# A minibinder for Vibrionaceae valyl-tRNA synthetase

A valine sat in the middle of the binding site on valyl-tRNA synthetase from Vibrionaceae, on a helix face where nonpolar side chains were bordered by lysines and aspartates. Against it lay a three-helix minibinder of 75 residues. All structures and binding effects described here were computed, and only experiments could confirm them.

Target sequence: MNKVKMAIVAGSLMLATGHAYAVSDSAKIGANAGAMIYCYEHVASPSQHAKYKLLKLNTYDEYKKLPDGARAKALVVKKAAEDGDYLGDRLDKGRCDSLRKMLYIKYN

Starting binder: SKLTPEEREALKRKTVEAMKRHLRLLARVNGAYARIYDSVLEELRRELEEGSDEAVEVIFRAFAELVEQAEAALQ

In silico complex, binder last:
């Protein structure tokens, strides 16, 4: 399969697992749950640990409350983010900081 | 329940196979999906074991649709 066809397949698969649910937020919910696991385990400074742990619990709870079909699709996105791949972007300190701040506002 | 135990086990197997196929297609374009393959399947199997018959059916339909879309895009 050539690179153009592979790019179309990747875009379609990402849309099918994430963007097809983009309006529903299910892919984002899965990605956020995975991201908080990754950020807690690999990025958090000692002073940030309690806040990341709280957000990890909150994002996981929201993920677990998704309807079965949406949660099953979000599982793939969640596991990718747990490995540091947040909706196609690599998680680093900067992105973890941004997500932490955004999610703190969402749950408070 | 609306499924016999045998029908439920068959549907769980079909669902796992659909996810395997989905992940293999994703791995062709992003190697990260090869790294998470086993962990995704482990968590999916747990969800299917704990779920109702209706949940298993809904999850199967979700992955069957994703695979169909991905296979169409490959053609």
């Amino acid at each position: 399969m050539n690179k153009v066809k592979m790019a179309i397949v990747a875009g379609s698969l990402m849309l099918a697992t994430g963007h097809a649910y983009a309006v529903s937020d299910s892919a984002k919910i899965g990605a956020n749950a995975g991201a908080m696991i990754y950020c807690y385990e690999h990025v958090a400074s000692p002073s940030q640990h309690a806040k990341y742990k709280l957000l990890k619990l909150n994002t996981y709870d929201e993920y677990k409350k998704l309807p079965d079909g949406a949660r099953a699709k979000a599982l793939v996105v969640k596991k990718a983010a747990e490995d540091g791949d947040y909706l196609g972007d690599r998680l680093d300190k900067g992105r973890c900081d941004s997500l932490r701040k955004m999610l703190y506002i969402k749950y408070n | 329940s609306k499924l016999t135990p045998e029908e439920r086990e068959a549907l769980k197997r079909k669902t796992v196979e659909a996810m395997k196929r989905h992940l293999r297609l994703l791995a062709r374009v992003n190697g990260a999906y090869a790294r998470i393959y086993d962990s995704v399947l482990e968590e999916l199997r747990r969800e299917l074991e704990e779920g109702s018959d209706e949940a298993v059916e809904v999850i199967f339909r979700a992955f069957a649709e994703l695979v169909e879309q991905a296979e169409a895009a490959l053609q």

That valine, target Val76, met binder Met19 and Tyr33. The binder's second helix ran past target Leu75, Lys79, Ala80 and Asp83, while its third covered target Asp68, Ala72 and Lys73. Each variant was built on the best design so far, called the current lead, and compared with it.

## Variant 1: p.Leu25Met and p.Glu43Met

Once p.Leu25Met and p.Glu43Met were introduced, predicted binding became far weaker. Binder Leu25, on helix 1, had only grazed target Leu13, whereas Glu43, on helix 2, had rested on target Leu75 and formed salt bridges with Lys78 and Lys79. Methionine cannot pair with those charges, a plausible cost, but the variant had no reliable bound structure and neither mutation was tested alone. Both were dropped.

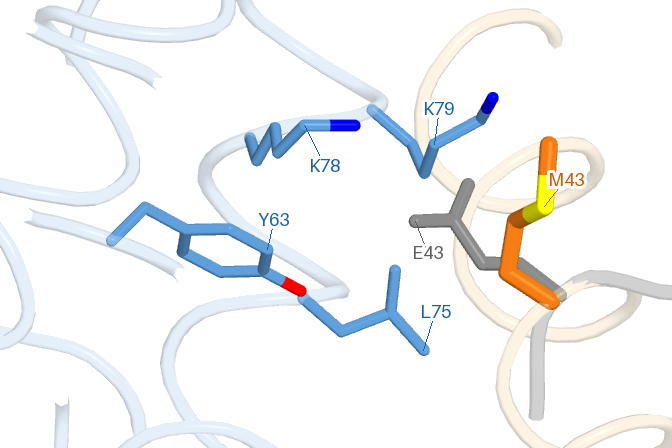
The p.Glu43Met site, overlaid on the earlier pose, with the old side chain gray, the new one orange, and target Tyr63, Leu75, Lys78 and Lys79 blue. Dashes in these pictures mark polar contacts in a single prediction; only those that persist from model to model count as bonds in the text.

## Variant 2: p.Val40Leu and p.Leu74Ala

When p.Val40Leu and p.Leu74Ala were put into the binder, computed affinity held. On helix 2, the longer Leu40 kept target Lys79 and traded Leu75 for Val76. On helix 3, Ala74 gave up packing against target Val9 and merely brushed Lys5. Binder Phe63 also reached target Val76, while binder Glu43 lost its bridge to Lys78. Gains and losses may have cancelled, and the starting design remained the current lead.

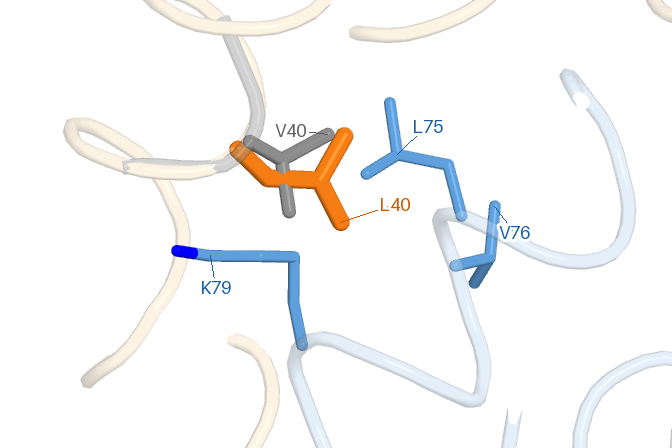
The p.Val40Leu mutation beside target Leu75, Val76 and Lys79.

## Variant 3: p.Gln69Glu

On introducing p.Gln69Glu, we saw tighter predicted binding. Binder Gln69, on helix 3, had scarcely reached target Ala16, and glutamate made no lasting contact. Elsewhere, binder Leu23 settled against target Val76, and binder Arg35 against target Asp83. The added negative charge may have suited a lysine-rich surface, but local contacts did not explain the gain. The mutation was carried forward.

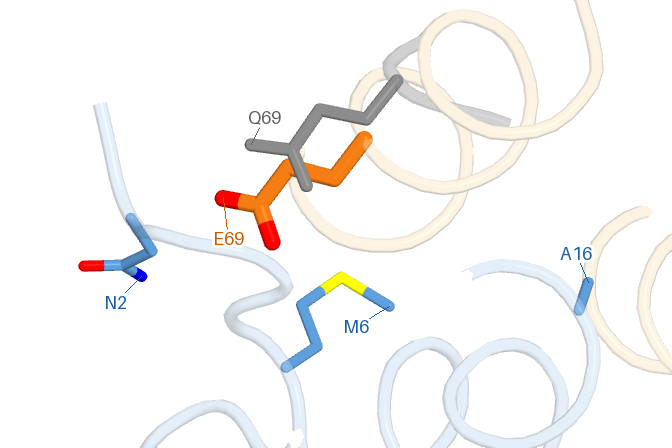
The p.Gln69Glu mutation with target Asn2, Met6 and Ala16.

## Variant 4: p.Val40Trp and p.Ala73Phe

With p.Val40Trp and p.Ala73Phe in place, the design became a far weaker binder in the model, with no dependable pose. Binder Val40 had fitted against target Leu75 and Lys79, while Ala73, on helix 3, had skimmed target Val9. A bulky indole may not fit between closely packed helices, even where leucine did, though the phenylalanine could also have contributed. Neither was kept.

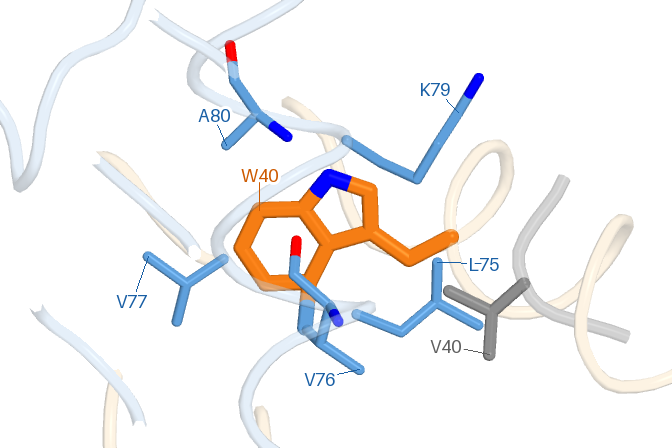
The p.Val40Trp mutation among target Leu75, Val76, Val77, Lys79 and Ala80.

## Variant 5: p.Asn30Arg and p.Glu69Val

When p.Asn30Arg and p.Glu69Val went in, predicted affinity fell steeply. Binder Asn30, in the loop after helix 1, had hydrogen-bonded to target Asp85. Arginine, despite its complementary charge, only grazed Asp85, Met14 and Gly88, perhaps being too long for that spot. Binder Val69, like the glutamate, had no stable partner.

The binder shifted, losing the packing of its Arg35 against target Asp83 and the salt bridge from its Glu65 to target Lys73. The cost could not be assigned to either mutation, and both were discarded.

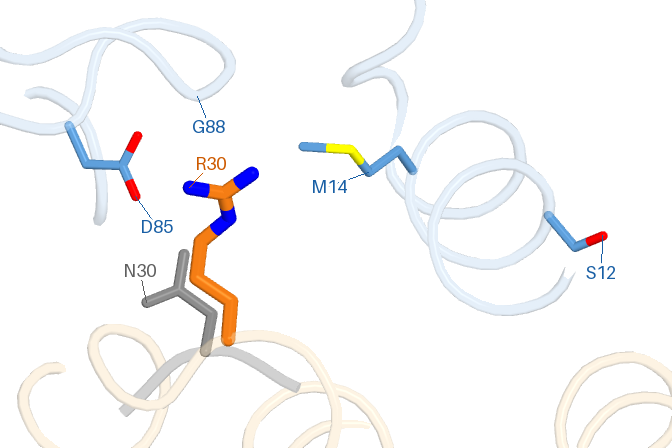
The p.Asn30Arg mutation with target Ser12, Met14, Asp85 and Gly88.

## Variant 6: p.Ala32Val

Introducing p.Ala32Val gave tighter modelled binding. Binder Ala32, early in helix 2, had made only glancing contact with target Asp85, whereas valine nestled against Ala80, Asp83 and Asp85. Its two methyl groups probably filled space beside the alanine and the carbon portions of the aspartates, since even charged residues offer surface for packing.

The pose shifted, and binder Leu23, Arg35 and Val58 stopped packing against target Val76, Asp83 and Asp68, respectively. Despite those losses, this variant became the current lead.

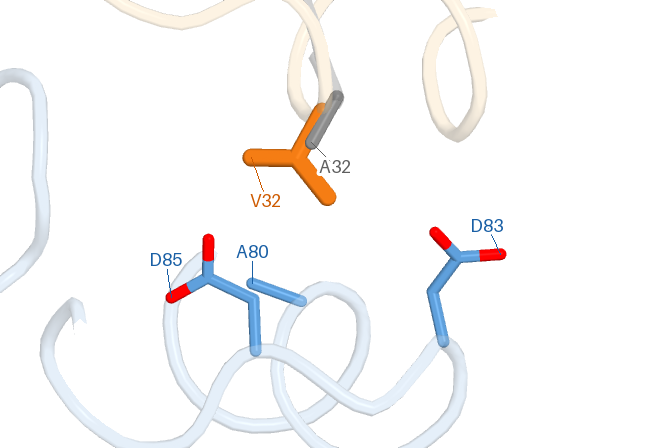
The p.Ala32Val mutation beside target Ala80, Asp83 and Asp85.

## Variant 7: p.Val58Ala

Once p.Val58Ala was introduced, the binder was predicted to be neither tighter nor weaker. Its Val58, on helix 3, by now only brushed target Gly69, and alanine lay just as lightly against Asp68 and Gly69, so there was apparently little to lose. Binder Ala62, Phe63 and Leu74 gained contacts with target Gly69, Lys73 and Val9, respectively, without net benefit. The mutation was not retained.

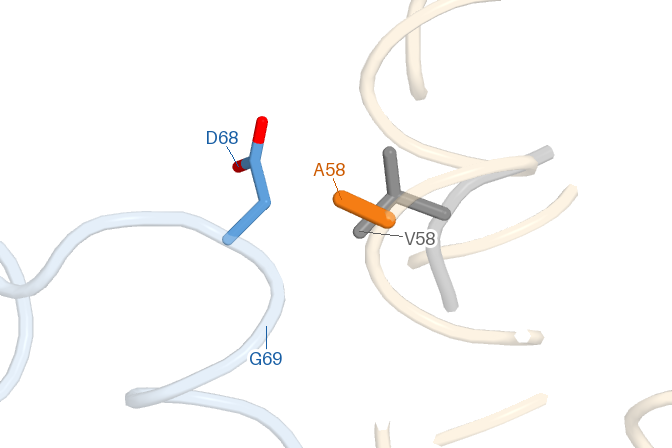
The p.Val58Ala mutation near target Asp68 and Gly69.

## Variant 8: p.Val32Asn and p.Glu43Ile

When p.Val32Asn and p.Glu43Ile were put into helix 2, computed affinity dropped sharply, and no credible pose emerged. Asparagine placed a polar amide where valine had packed against target Ala80, Asp83 and Asp85. Isoleucine removed the carboxylate that had paired with target Lys78 and Lys79. Either change could have been responsible, and the current lead stood.

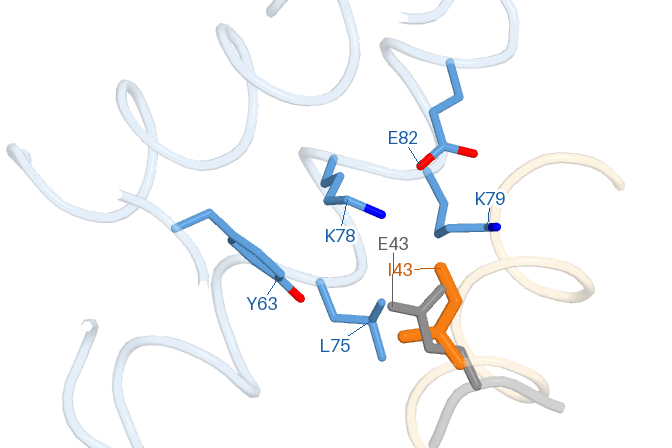
The p.Glu43Ile mutation, overlaid on the earlier pose, with target Tyr63, Leu75, Lys78, Lys79 and Glu82.

## Variant 9: p.Glu43Tyr

On introducing p.Glu43Tyr alone, we saw far looser predicted binding. The binder could no longer be placed with confidence, and this time one mutation was responsible. Its Glu43 had lain close to the like charge of target Glu82, yet any relief of that repulsion did not compensate. Together with the methionine and isoleucine variants, this suggested that the surface around target Lys78 and Lys79 preferred an acid to a hydrophobic side chain. Glutamate stayed.

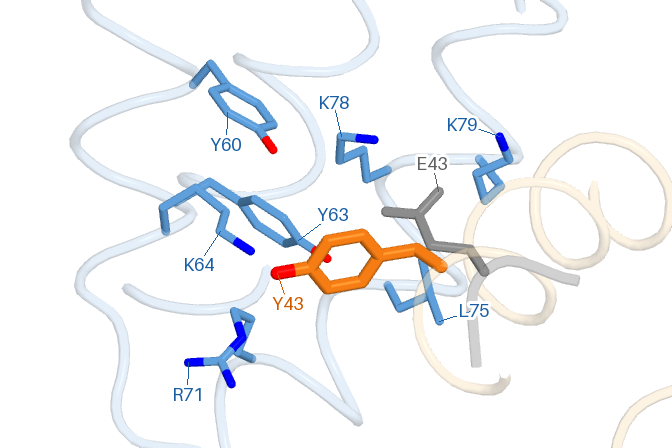
The p.Glu43Tyr mutation, overlaid on the earlier pose, with target residues including Leu75, Lys78 and Lys79.

## Variant 10: p.Glu47Met and p.Phe63Val

Once p.Glu47Met and p.Phe63Val were introduced, the design became a tighter binder in the model. Binder Glu47, on helix 2, had formed salt bridges with target Lys64 and Arg71, whereas methionine lay against Arg71 and Ala72. On helix 3, binder Phe63 had covered that same Ala72, and valine made no persistent contact. Methionine may have taken over surface vacated by the ring, and exposed salt bridges are often worth little in water, but neither mutation was isolated.

In the shifted pose, binder His22 met target Val76, Ser39 met target Lys79, and Ala62 met target Gly69. Binder Glu43 lost its bridge to Lys79, so that pairing alone seemed not to explain its importance. Both mutations were carried forward.

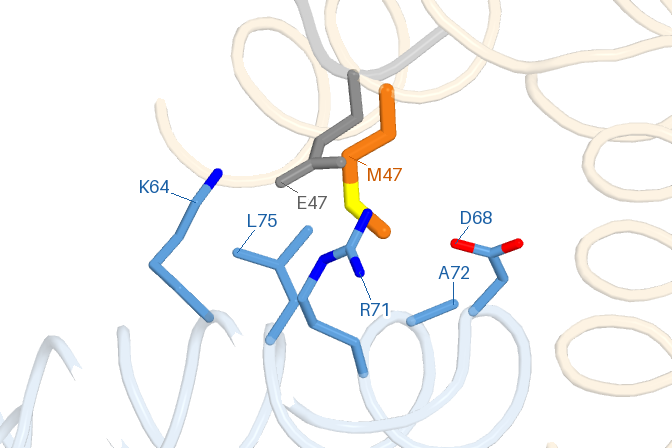
The p.Glu47Met mutation with target Lys64, Asp68, Arg71, Ala72 and Leu75.

## Variant 11: p.Val29Asn and p.Val40Glu

When p.Val29Asn and p.Val40Glu entered the binder, predicted affinity fell. Its Val29, ending helix 1, had skimmed target Val4, and asparagine found no steady partner. Binder Glu40 kept the valine's contacts with target Leu75 and Lys79 and added Val76, while the pose moved and binder Glu43 regained its bridge to Lys79. Burying a carboxylate against nonpolar residues may have cost more than these contacts repaid, although the two mutations were not separated. Both were dropped.

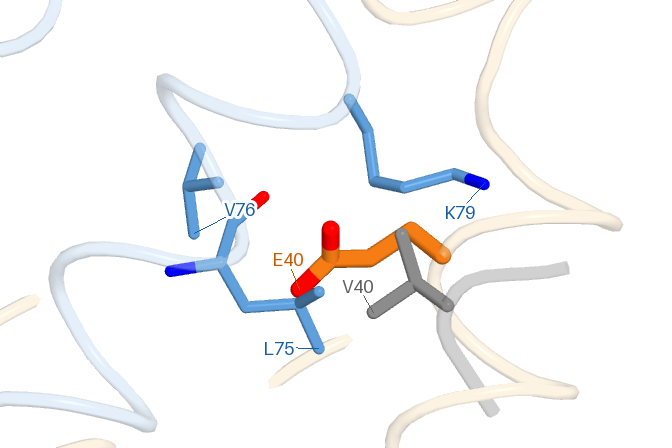
The p.Val40Glu mutation beside target Leu75, Val76 and Lys79.

## Variant 12: p.Gln75Phe

Introducing p.Gln75Phe left computed binding steady. Neither glutamine nor phenylalanine at the binder's last position engaged the target consistently, so the ring presumably had nothing to bury itself against. New packing between binder Glu69 and target Leu13 brought no evident advantage, and the current lead was unchanged.

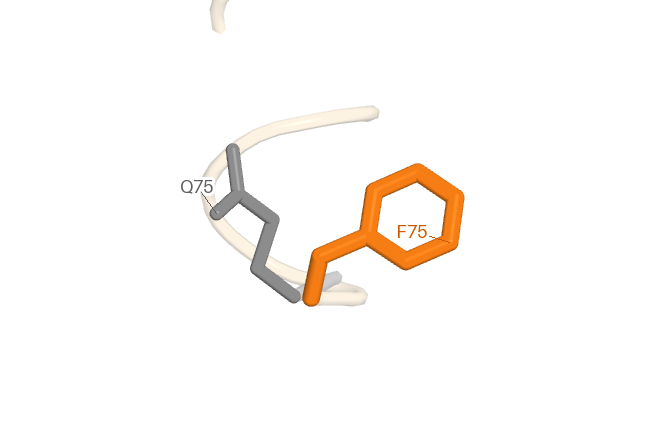
The p.Gln75Phe mutation, with no target residue close enough to be drawn.

## Variant 13: p.Val32Tyr and p.Ile36Val

With p.Val32Tyr and p.Ile36Val in helix 2, the binder was predicted to become weaker. Tyrosine retained the packing against target Ala80, Asp83 and Asp85, and added hydrogen bonds to Asp83 and to the backbone of Ala80 and Asp83. Binder Ile36 had spanned target Lys79, Ala80 and Asp83, but the shorter valine reached only Lys79.

As the pose shifted, binder Leu23 replaced His22 on target Val76, and binder Ser39 lost its hydrogen bond to target Lys79. New hydrogen bonds must first displace water, and these may not have offset the lost packing; alternatively, the ring may have pushed the helix aside. Neither mutation was kept.

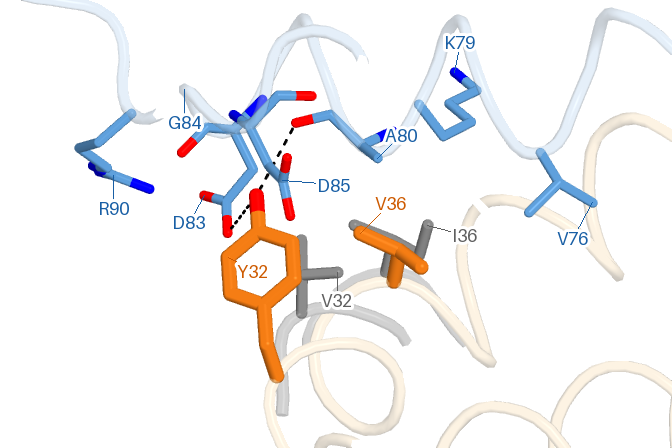
The p.Val32Tyr and p.Ile36Val mutations with target residues including Lys79, Ala80, Asp83 and Asp85.

## Variant 14: p.Ala55Thr and p.Ala73Lys

When p.Ala55Thr and p.Ala73Lys were put into helix 3, expected affinity held. Threonine preserved alanine's packing against target Asp68 and added a hydrogen bond, and binder Val58 also settled onto that aspartate. Binder Lys73 had no regular contact where alanine had grazed target Ile8. The new bond may simply have replaced one to water, and the pair was not adopted.

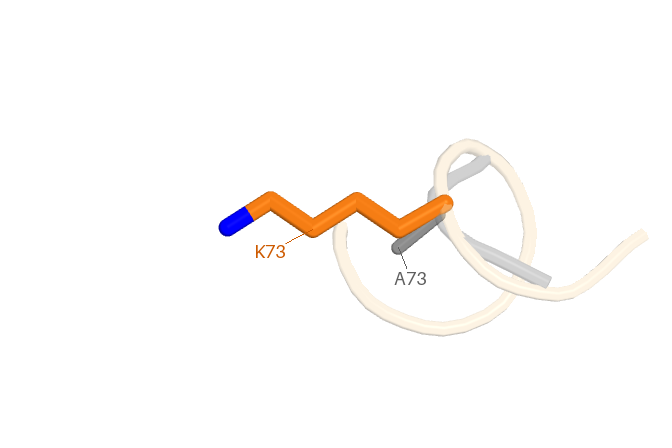
The p.Ala73Lys mutation, with the old binder overlaid on the new pose and no target residue close enough to be drawn.

## Variant 15: p.Ala73Asp

On introducing p.Ala73Asp, we saw steady predicted binding. Aspartate lightly touched target Ala7 and Ile8, much as alanine had touched Ile8. Tolerance of either charge suggested that binder position 73 lay at the fringe of the interface. Alanine was retained.

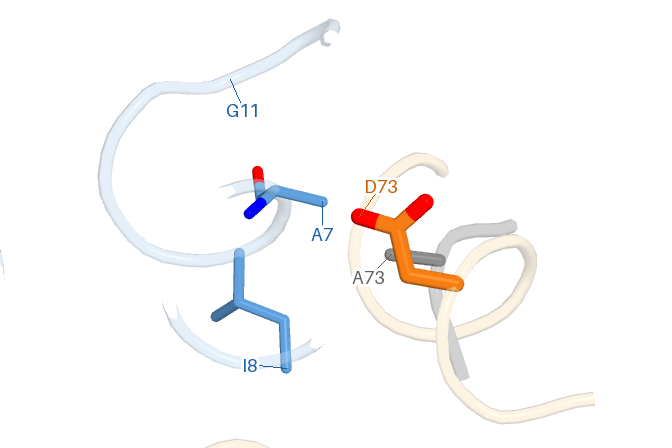
The p.Ala73Asp mutation near target Ala7, Ile8 and Gly11.

## Variant 16: p.Val29Gln

Once p.Val29Gln was introduced, modelled binding was neither tighter nor weaker. Glutamine lost the valine's faint contact with target Val4, the pose moved, and binder His22 left target Val76. Tolerance of an amide here hinted that glutamate at position 40 had been the larger burden in variant 11, although glutamine and asparagine are not interchangeable. The current lead stood.

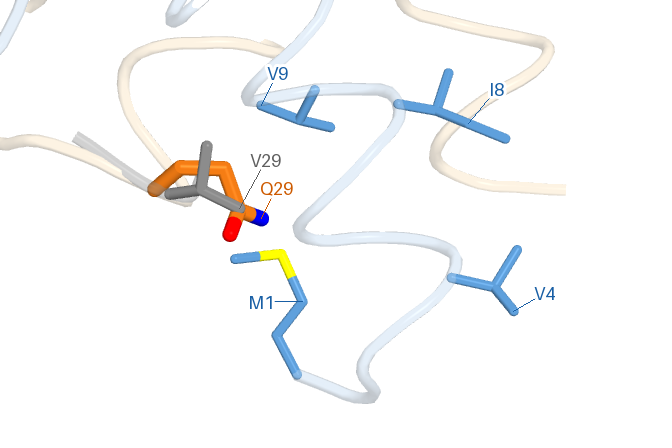
The p.Val29Gln mutation with target Met1, Val4, Ile8 and Val9.

## What the target wants from a binder

The best design was variant 10, carrying p.Ala32Val, p.Glu47Met, p.Phe63Val and p.Gln69Glu. It was predicted to bind far better than the starting design, through a confidently modelled interface.

Final binder: SKLTPEEREALKRKTVEAMKRHLRLLARVNGVYARIYDSVLEELRRMLEEGSDEAVEVIFRAVAELVEEAEAALQ

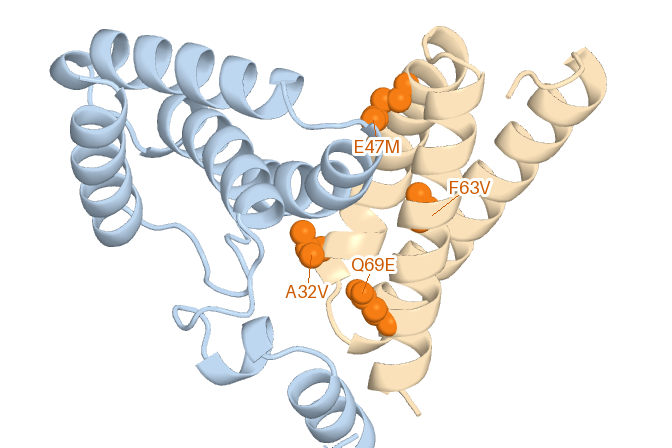
The final complex, with the target pale blue, the binder pale orange, and side chains that differ from the start as orange spheres.

The predictions favored a ridge of medium-sized nonpolar side chains along binder helix 2: Val32 and Ile36 over target Ala80 and Asp83, valine or leucine at position 40 beside target Lys79, and Met47, introduced together with Val63, against target Arg71 and Ala72. Binder Met19, His22 and Tyr33 covered target Val76, while Ala55, Ile59, Ala62 and Leu66 lined the target from Asp68 to Lys73.

Around this core, the favored design paired binder Asn30 with target Asp85, Arg35 with target Asp83, Ser39 with target Lys79, and Glu65 with target Lys73. The predictions also preferred glutamate at binder positions 43 and 69, although neither formed a salt bridge in the final structure.

They argued most clearly against tyrosine at binder position 43. On the evidence of paired mutations only, they also disfavored methionine or isoleucine there, tryptophan or glutamate at 40, arginine at 30, asparagine or tyrosine at 32, and a shorter side chain at 36. The changes tried at binder positions 29, 55, 58 and 73 to 75 offered no predicted gain.